A tryptophan, set on a strand with a second tryptophan close by, is the landmark of this site on a bacterial chalcone isomerase domain-containing protein. The binder is a 65-residue miniprotein. Every structure and outcome described here is a model's prediction, and none comes from experiment.

The target: MYKWVIRISLLVAMMLSISLRAEADKPQGERQDVWRDWPVVGQATLSWLFWDVYHSQLRSPDGQYQKQPGQEVATHPLALEIHYLRTIRREQLLEATEKQWQKLGYSAANIESWMAQLSHLFPTVEKDQRLVYLSDGQHGQLWYFPTPTDKHVRGEVIDPQMNEAFLAIWLSPRSDYPRLRNQLVGKRG

The starting binder, our first working design: MKLTESERKEFDEFMVNLMFAFMDSGAPYTANDSGEFERTPDEDALSAIRSRIADFFANIAERRQ

Predicted structure:
Amino acid sequence: MYKWVIRISLLVAMMLSISLRAEADKPQGERQDVWRDWPVVGQATLSWLFWDVYHSQLRSPDGQYQKQPGQEVATHPLALEIHYLRTIRREQLLEATEKQWQKLGYSAANIESWMAQLSHLFPTVEKDQRLVYLSDGQHGQLWYFPTPTDKHVRGEVIDPQMNEAFLAIWLSPRSDYPRLRNQLVGKRG
Amino acid sequence: MKLTESERKEFDEFMVNLMFAFMDSGAPYTANDSGEFERTPDEDALSAIRSRIADFFANIAERRQ
Repeated sequence: MYKWVIRISLLVAMMLSISLRAEADKPQGERQDVWRDWPVVGQATLSWLFWDVYHSQLRSPDGQYQKQPGQEVATHPLALEIHYLRTIRREQLLEATEKQWQKLGYSAANIESWMAQLSHLFPTVEKDQRLVYLSDGQHGQLWYFPTPTDKHVRGEVIDPQMNEAFLAIWLSPRSDYPRLRNQLVGKRG
Repeated sequence: MKLTESERKEFDEFMVNLMFAFMDSGAPYTANDSGEFERTPDEDALSAIRSRIADFFANIAERRQ
């Protein structure tokens, strides 16, 4: 009669054991942050008038970014880190992303689908907090840092086209912010 | 005018909202001696921006009465 209750209790104990093993493997979680040890490809500040909005850094395993014709994003893996100097609401991040995708010429159908996914990923980013986007070339992950050491994995971008399109906002040769892009990809001067 | 911490936070939010309202104004890249901004608002937008900033500080002054 109570076999079902026994099975649920065993599953809970198993989940607790998995959680404890993951906690005991905290050094392995720091190895998952290996992008922090990657050299910086380039860095740039986004400003509007007299007003700095964020600092950004691009990292890759060898600190290089190959500039190849015909590709929106030429090199992977990448880590794009954005350190916000102002509080930007989630809705403002979504609006800015949608506008940039429209300017880059992505289809309305793709933008609509991608925006629905981003609506679950973007947080409101308070002043001095960070977003980090990690890409392996096929998939991406969005990380949110409310403090320098406190990381929240917001979710994954599974669609390779969406992954490329998101990074293209900063890294495309057709970027709406060509000076920012050139500094991020390590252009000298 | 010296802003309180609360008023500074309000100002930062105001400036972010102002940026989003005018961010698409002007050319994508403006060549000038300063050369610092990639989307420099045109003169009509700059006038509106200055007016909105003046209105913000006028509102702060009015509340303190």

The tryptophans are target Trp48 and Trp51, and the binder's first helix lies across both.

What does F20Y/F22S/D24H/L46M do? Binder Phe20 rests on target Ile88, Gln92 and Ala96, Phe22 grazes Trp48, Asp24 pairs with Lys99 and Lys103, and Leu46 meets Leu49. Predicted affinity falls sharply. No reliable pose emerges, so the loss of the acid facing two lysines is only a suspected cause.

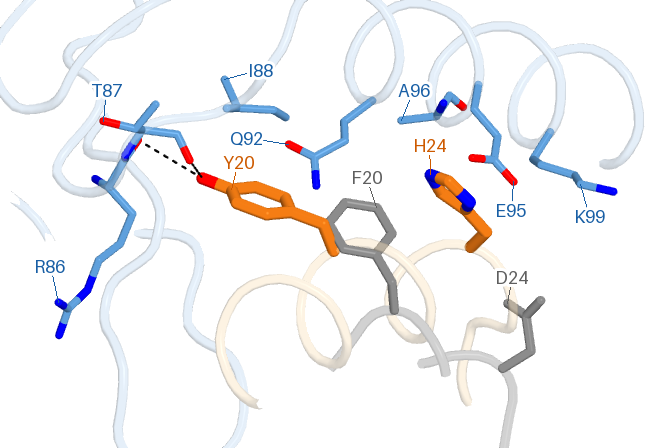
F20Y/D24H near target Ile88, Gln92 and Lys99, with old side chains gray, new ones orange and target residues blue. Only one of the repeated predictions is pictured each time, with dashes for its possible hydrogen bonds; a bond that most other predictions lack is treated as absent in the text.

How does M23R/Y29I/F37Y fare? Binder Met23 brushes target Trp48 and Tyr177, while Tyr29 and Phe37 make no lasting contact. Predicted affinity holds level, and the working design stays. Binder Arg23 forms a salt bridge with target Glu95 but sits near Lys99, so attraction and repulsion may cancel.

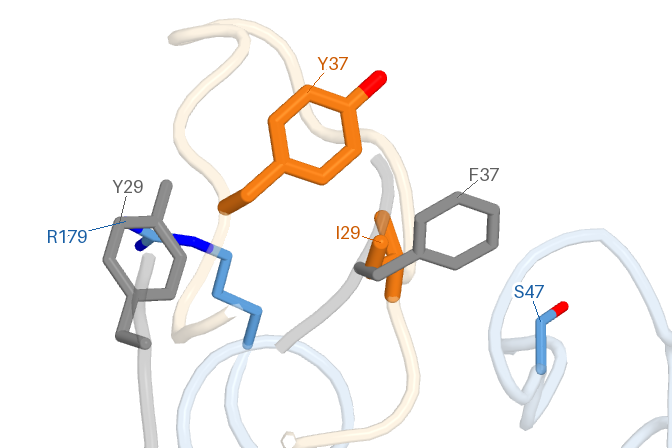
F37Y/Y29I near target Ser47 and Arg179, with the old binder laid onto the new pose.

What about M15F/M19W/F22E? In the first helix, Met15 lies against target Phe50 and Trp51, Met19 against Trp48 and Val53, and Phe22 just reaches Trp48. This candidate is expected to be a weaker binder. All three new side chains touch target Trp48, but the pose moves and binder Pro41 leaves target Leu49. Rigid rings may fit here less easily than flexible methionines.

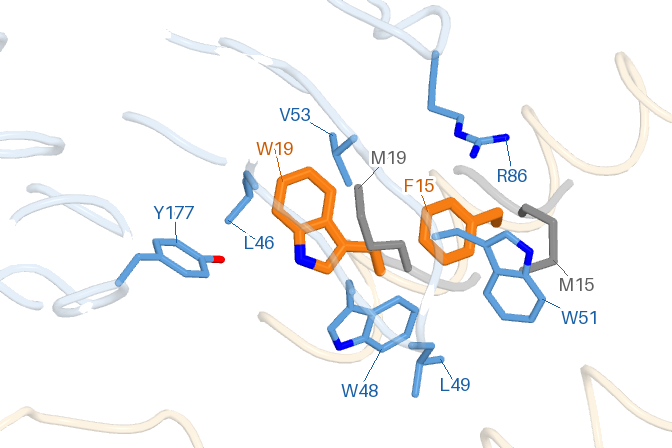
M15F/M19W among target Leu46, Trp48, Trp51 and Val53.

Where does D12P/L18H/P41V lead? Binder Asp12 touches target Trp51 and pairs with Arg86, Leu18 contacts Trp48, and Pro41 contacts Leu49. The changes are expected to hurt badly, and the binder cannot be placed with confidence. Proline removes the charge and may also distort the helix.

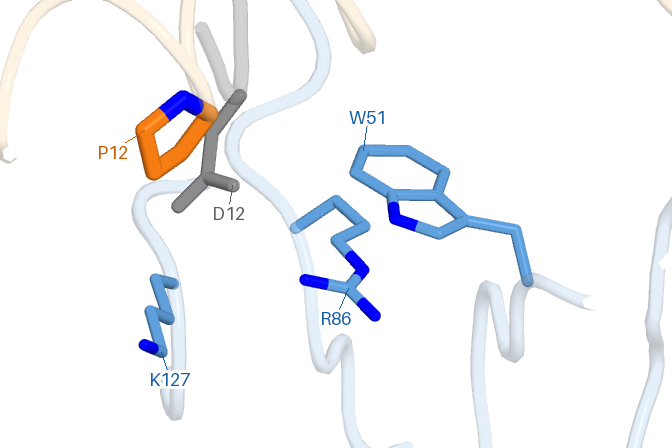
D12P near target Trp51 and Arg86, with the variant laid onto the earlier pose.

What follows from D12K/V16F/L18I/F37Y? Binder Asp12 and Val16 both meet target Trp51 and Arg86, with Val16 also reaching Ile88. Binder Leu18 sits on target Trp48, and Phe37 has no steady partner. Predicted affinity falls steeply, with no dependable pose. A lysine facing an arginine could repel it, and a ring at position 16 could crowd the interface.

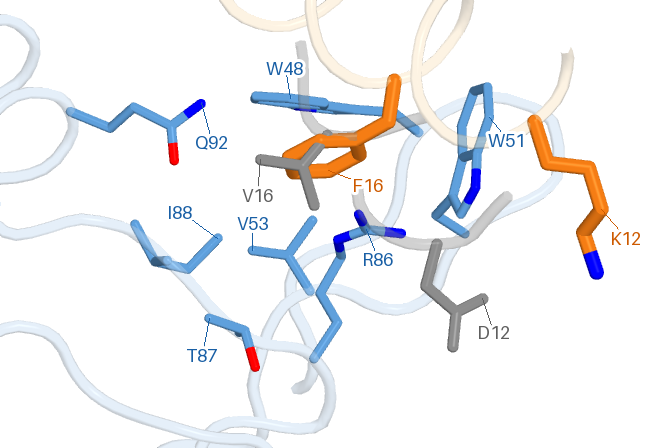
V16F/D12K beside target Trp51, Arg86 and Ile88.

And D12I/L18I/F22V? These replace the binder's partner for target Arg86 and two residues by Trp48, one in firm contact and one in slight. A much weaker binder is expected, again without a trustworthy pose. The missing acid may matter, as may putting three beta-branched residues into a helix.

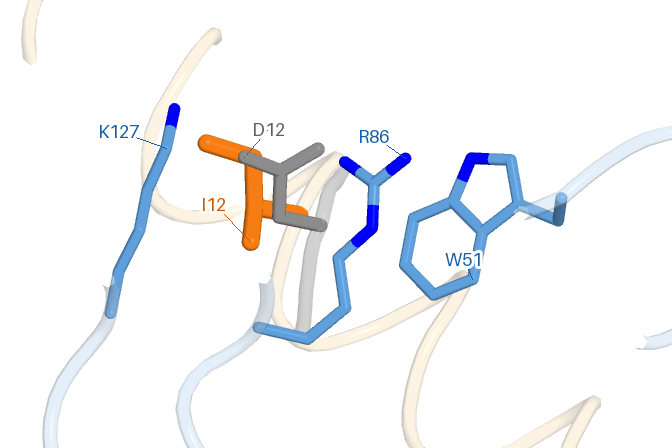
D12I near target Trp51 and Arg86, with the variant laid onto the earlier pose.

Which way does Y29S/G35S/E38S go? Of these binder residues only Glu38 is steadily engaged, touching target Pro178 and Arg179 and hydrogen-bonding to the latter's backbone. Predicted affinity is essentially unchanged, and the changes are dropped. Binder Ser38 meets target Tyr177 and Ser35 skims Arg179, perhaps making up for what is lost.

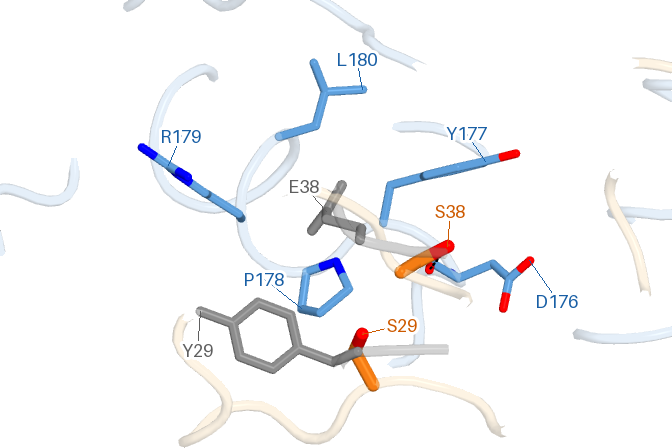
E38S/Y29S with target Tyr177, Pro178 and Arg179.

What would you expect of D12Y/M19I/I49W? Binder Asp12 pairs with target Arg86, Met19 covers Trp48 and Val53, and Ile49, in the second helix, touches Trp48 and Leu49. Predicted affinity falls a long way. There is no credible pose to inspect, though the acid is gone again and the added bulk may be hard to accommodate.

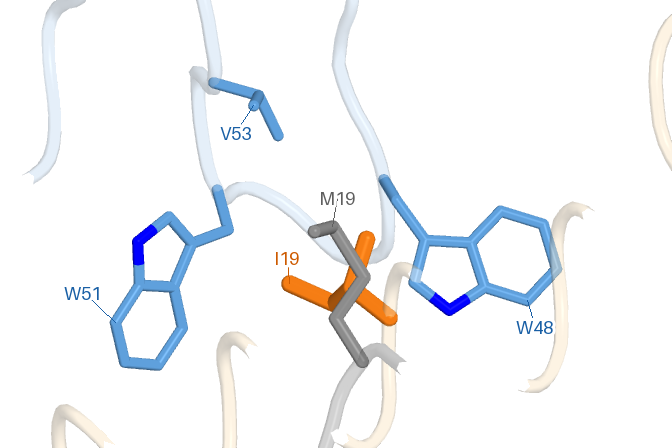
M19I beside target Trp48, Trp51 and Val53.

How about D12E/N17V/F20M/L46H? Besides Asp12 at target Arg86, this alters binder Asn17, hydrogen-bonded to Gln92, Phe20, on Ile88, Gln92 and Ala96, and Leu46, on Leu49. The set is expected to hurt. Binder Glu12 keeps the salt bridge, but Val17 loses the hydrogen bond, Met20 leaves target Ile88, and His46 has no steady partner. Those losses seem likelier causes than the longer acid.

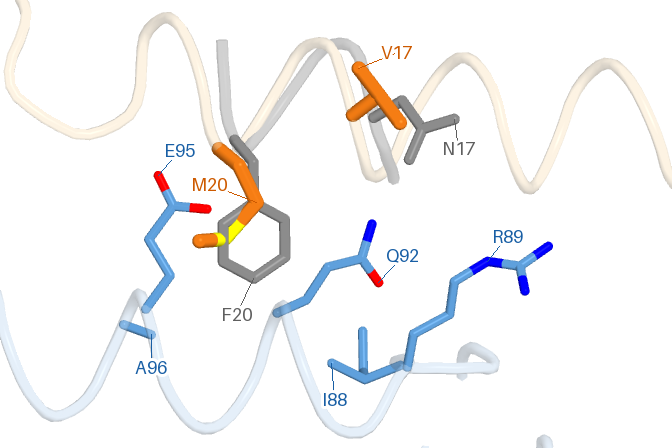
F20M/N17V near target Ile88, Gln92 and Ala96.

What happens with V16L/F37L/R39G? Binder Val16 touches target Trp51, Arg86 and Ile88, Phe37 is unengaged, and Arg39 pairs with Asp176 while lying near Lys103. Predicted affinity stays about the same, so the working design stands. In a shifted pose, the Asp176 salt bridge and the Lys103 repulsion both disappear, and binder Leu37 gains a backbone hydrogen bond to target Arg179. Gains and losses plausibly balance.

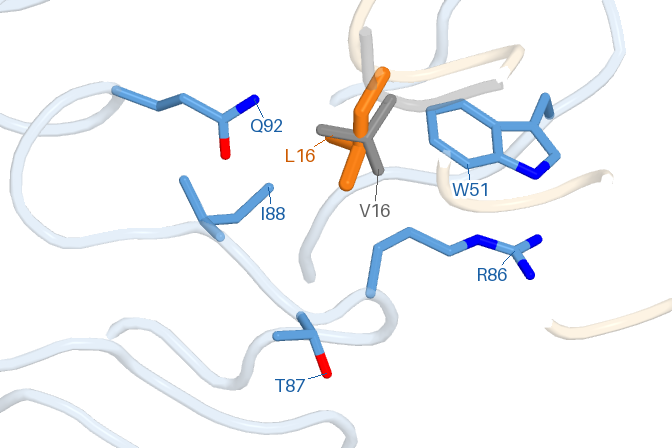
V16L beside target Trp51, Arg86 and Ile88.

What comes of M15Q/F20Y/D24S? Binder Met15 contacts target Phe50 and Trp51, Phe20 covers the patch around Ile88, and Asp24 bridges Lys99 and Lys103. Predicted affinity falls. The binder moves, with Gln15 hydrogen-bonding to target Arg86 and Tyr20 to the Gln92 backbone. These bonds apparently do not repay the lost salt bridges and nonpolar contacts.

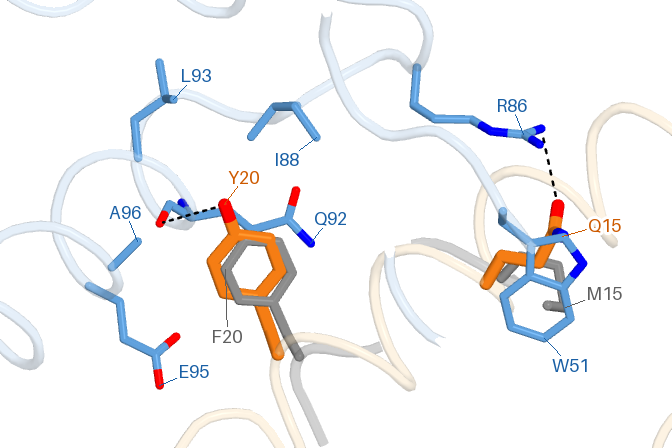
F20Y/M15Q near target Trp51, Arg86 and Gln92.

What does A27L/P28A/A48E do? These binder positions lie in a loop, the strand and the second helix, and none has a steady target contact. Predicted affinity rises, and this becomes the working design. The pose shifts, and binder Leu27 nestles against target Trp48 and Leu49 while Ala28 meets Tyr177. Backbone hydrogen bonds join binder Leu27 to target Leu49 and binder Tyr29 to target Ser47. The leucine and the removal of proline may together favor strand pairing, although neither is tested alone. Binder Glu48 finds no steady partner.

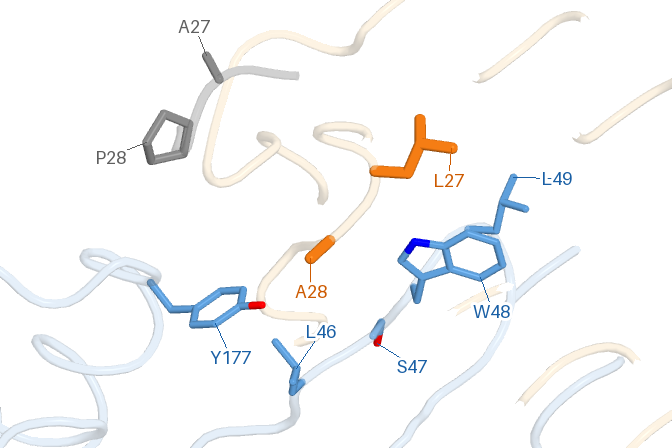
A27L/P28A near target Trp48, Leu49 and Tyr177, with the old binder laid onto the new pose.

From there, how does F22Y/M23E/Y29S/A31G fare? Binder Phe22 grazes target Trp48, Met23 touches Ala96 and Lys99, Tyr29 lies along Ser47 to Leu49, and Ala31 pairs its backbone with Thr45. The candidate is expected to be a stronger binder and becomes the working design. Binder Glu23 forms a salt bridge with target Lys99, Thr30 gains a hydrogen bond to Gln183, and Ser29 and Gly31 keep their backbone pairing. The new charge pair is a plausible contributor, but the four changes cannot be separated.

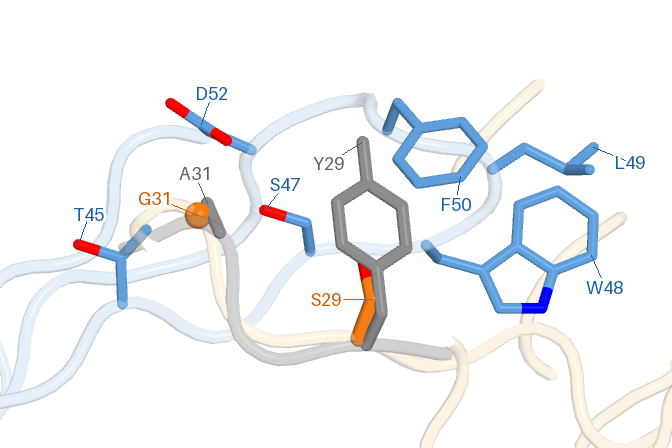
Y29S/A31G along target Thr45, Ser47 and Leu49.

What about F11I/D24N/L27F/G31E? Binder Phe11 brushes target Trp51, Asp24 pairs with Lys103 close to Asp176, Leu27 holds Trp48 and Leu49, and Gly31 bonds to Thr45. These changes are expected to hurt greatly. The pose shifts, binder Asn24 touches target Glu95 and Lys99, and positions 11, 27 and 31 have no steady contact. Losing both ends of the strand pairing probably matters.

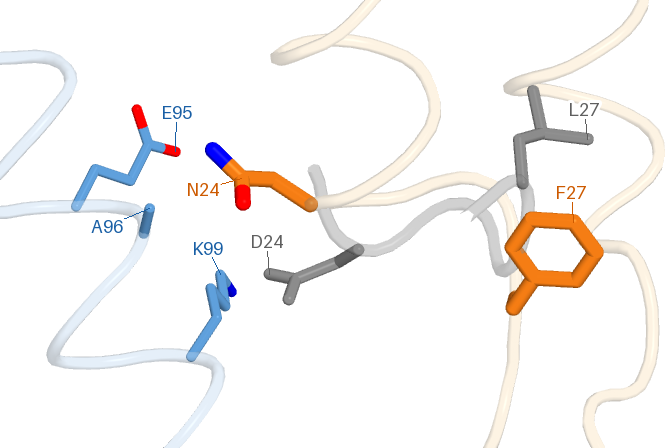
D24N/L27F with target Glu95, Ala96 and Lys99, the old binder laid onto the new pose.

Where does F20Y/A28Q/E36A/F37Q lead? Binder Phe20 rests on target Ile88 and Gln92, Ala28 meets Tyr177, Glu36 pairs with Arg179, and Phe37 touches Phe50 while its backbone bonds to Arg179. Predicted affinity falls sharply. Binder Tyr20 keeps its neighbors, but Gln28 trades target Tyr177 for Ser47 and Phe50, Ala36 loses the salt bridge, and Gln37 leaves Phe50. With the bond to target Gln183 also gone, a looser hold around Arg179 is a likely reason.

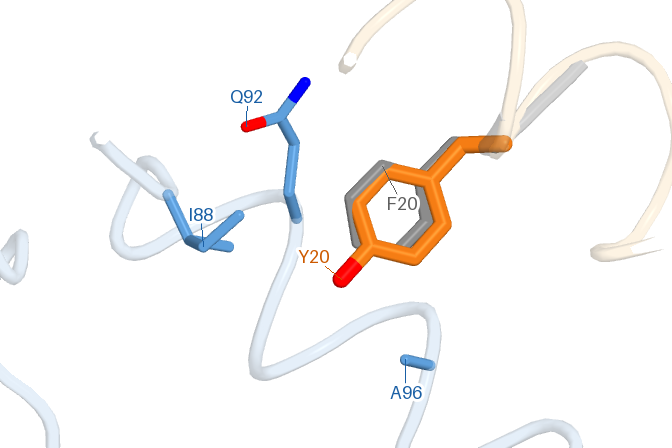
F20Y against target Ile88, Gln92 and Ala96.

The best design combines A27L/P28A/A48E with F22Y/M23E/Y29S/A31G and is expected to be a far stronger binder than the start.

Its sequence: MKLTESERKEFDEFMVNLMFAYEDSGLASTGNDSGEFERTPDEDALSEIRSRIADFFANIAERRQ

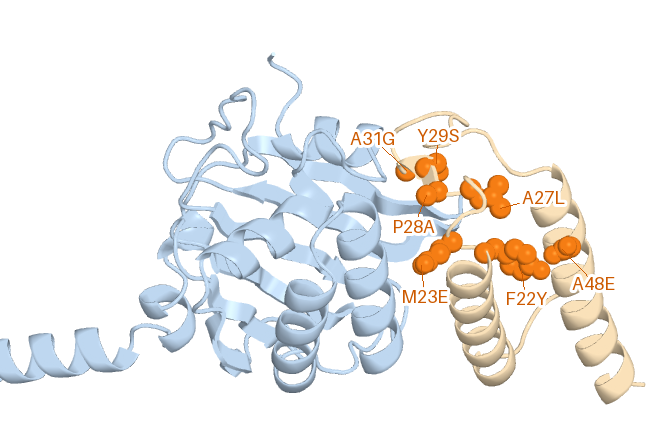
The final complex, with the target pale blue, the binder pale orange and side chains that differ from the start as orange spheres.

What, then, does this target want? The predictions favor nonpolar side chains at binder positions 15, 16, 18 and 19 over target Trp48 and Trp51, with binder Phe20 on Ile88 and Asn17 bonded to Gln92. They also favor leucine at binder position 27, followed by small residues at 28, 29 and 31, in a stretch whose backbone pairs with target Thr45, Ser47 and Leu49. Around this core, acids at binder positions 12, 23, 24 and 36 face target Arg86, Lys99, Lys103 and Arg179, respectively.

The predictions disfavor candidates that remove the acid at 12, 24 or 36, replace Phe20, or put aromatic rings at 15, 16, 19 or 27. Because those changes always come in groups, each is a caution rather than a rule for a single position.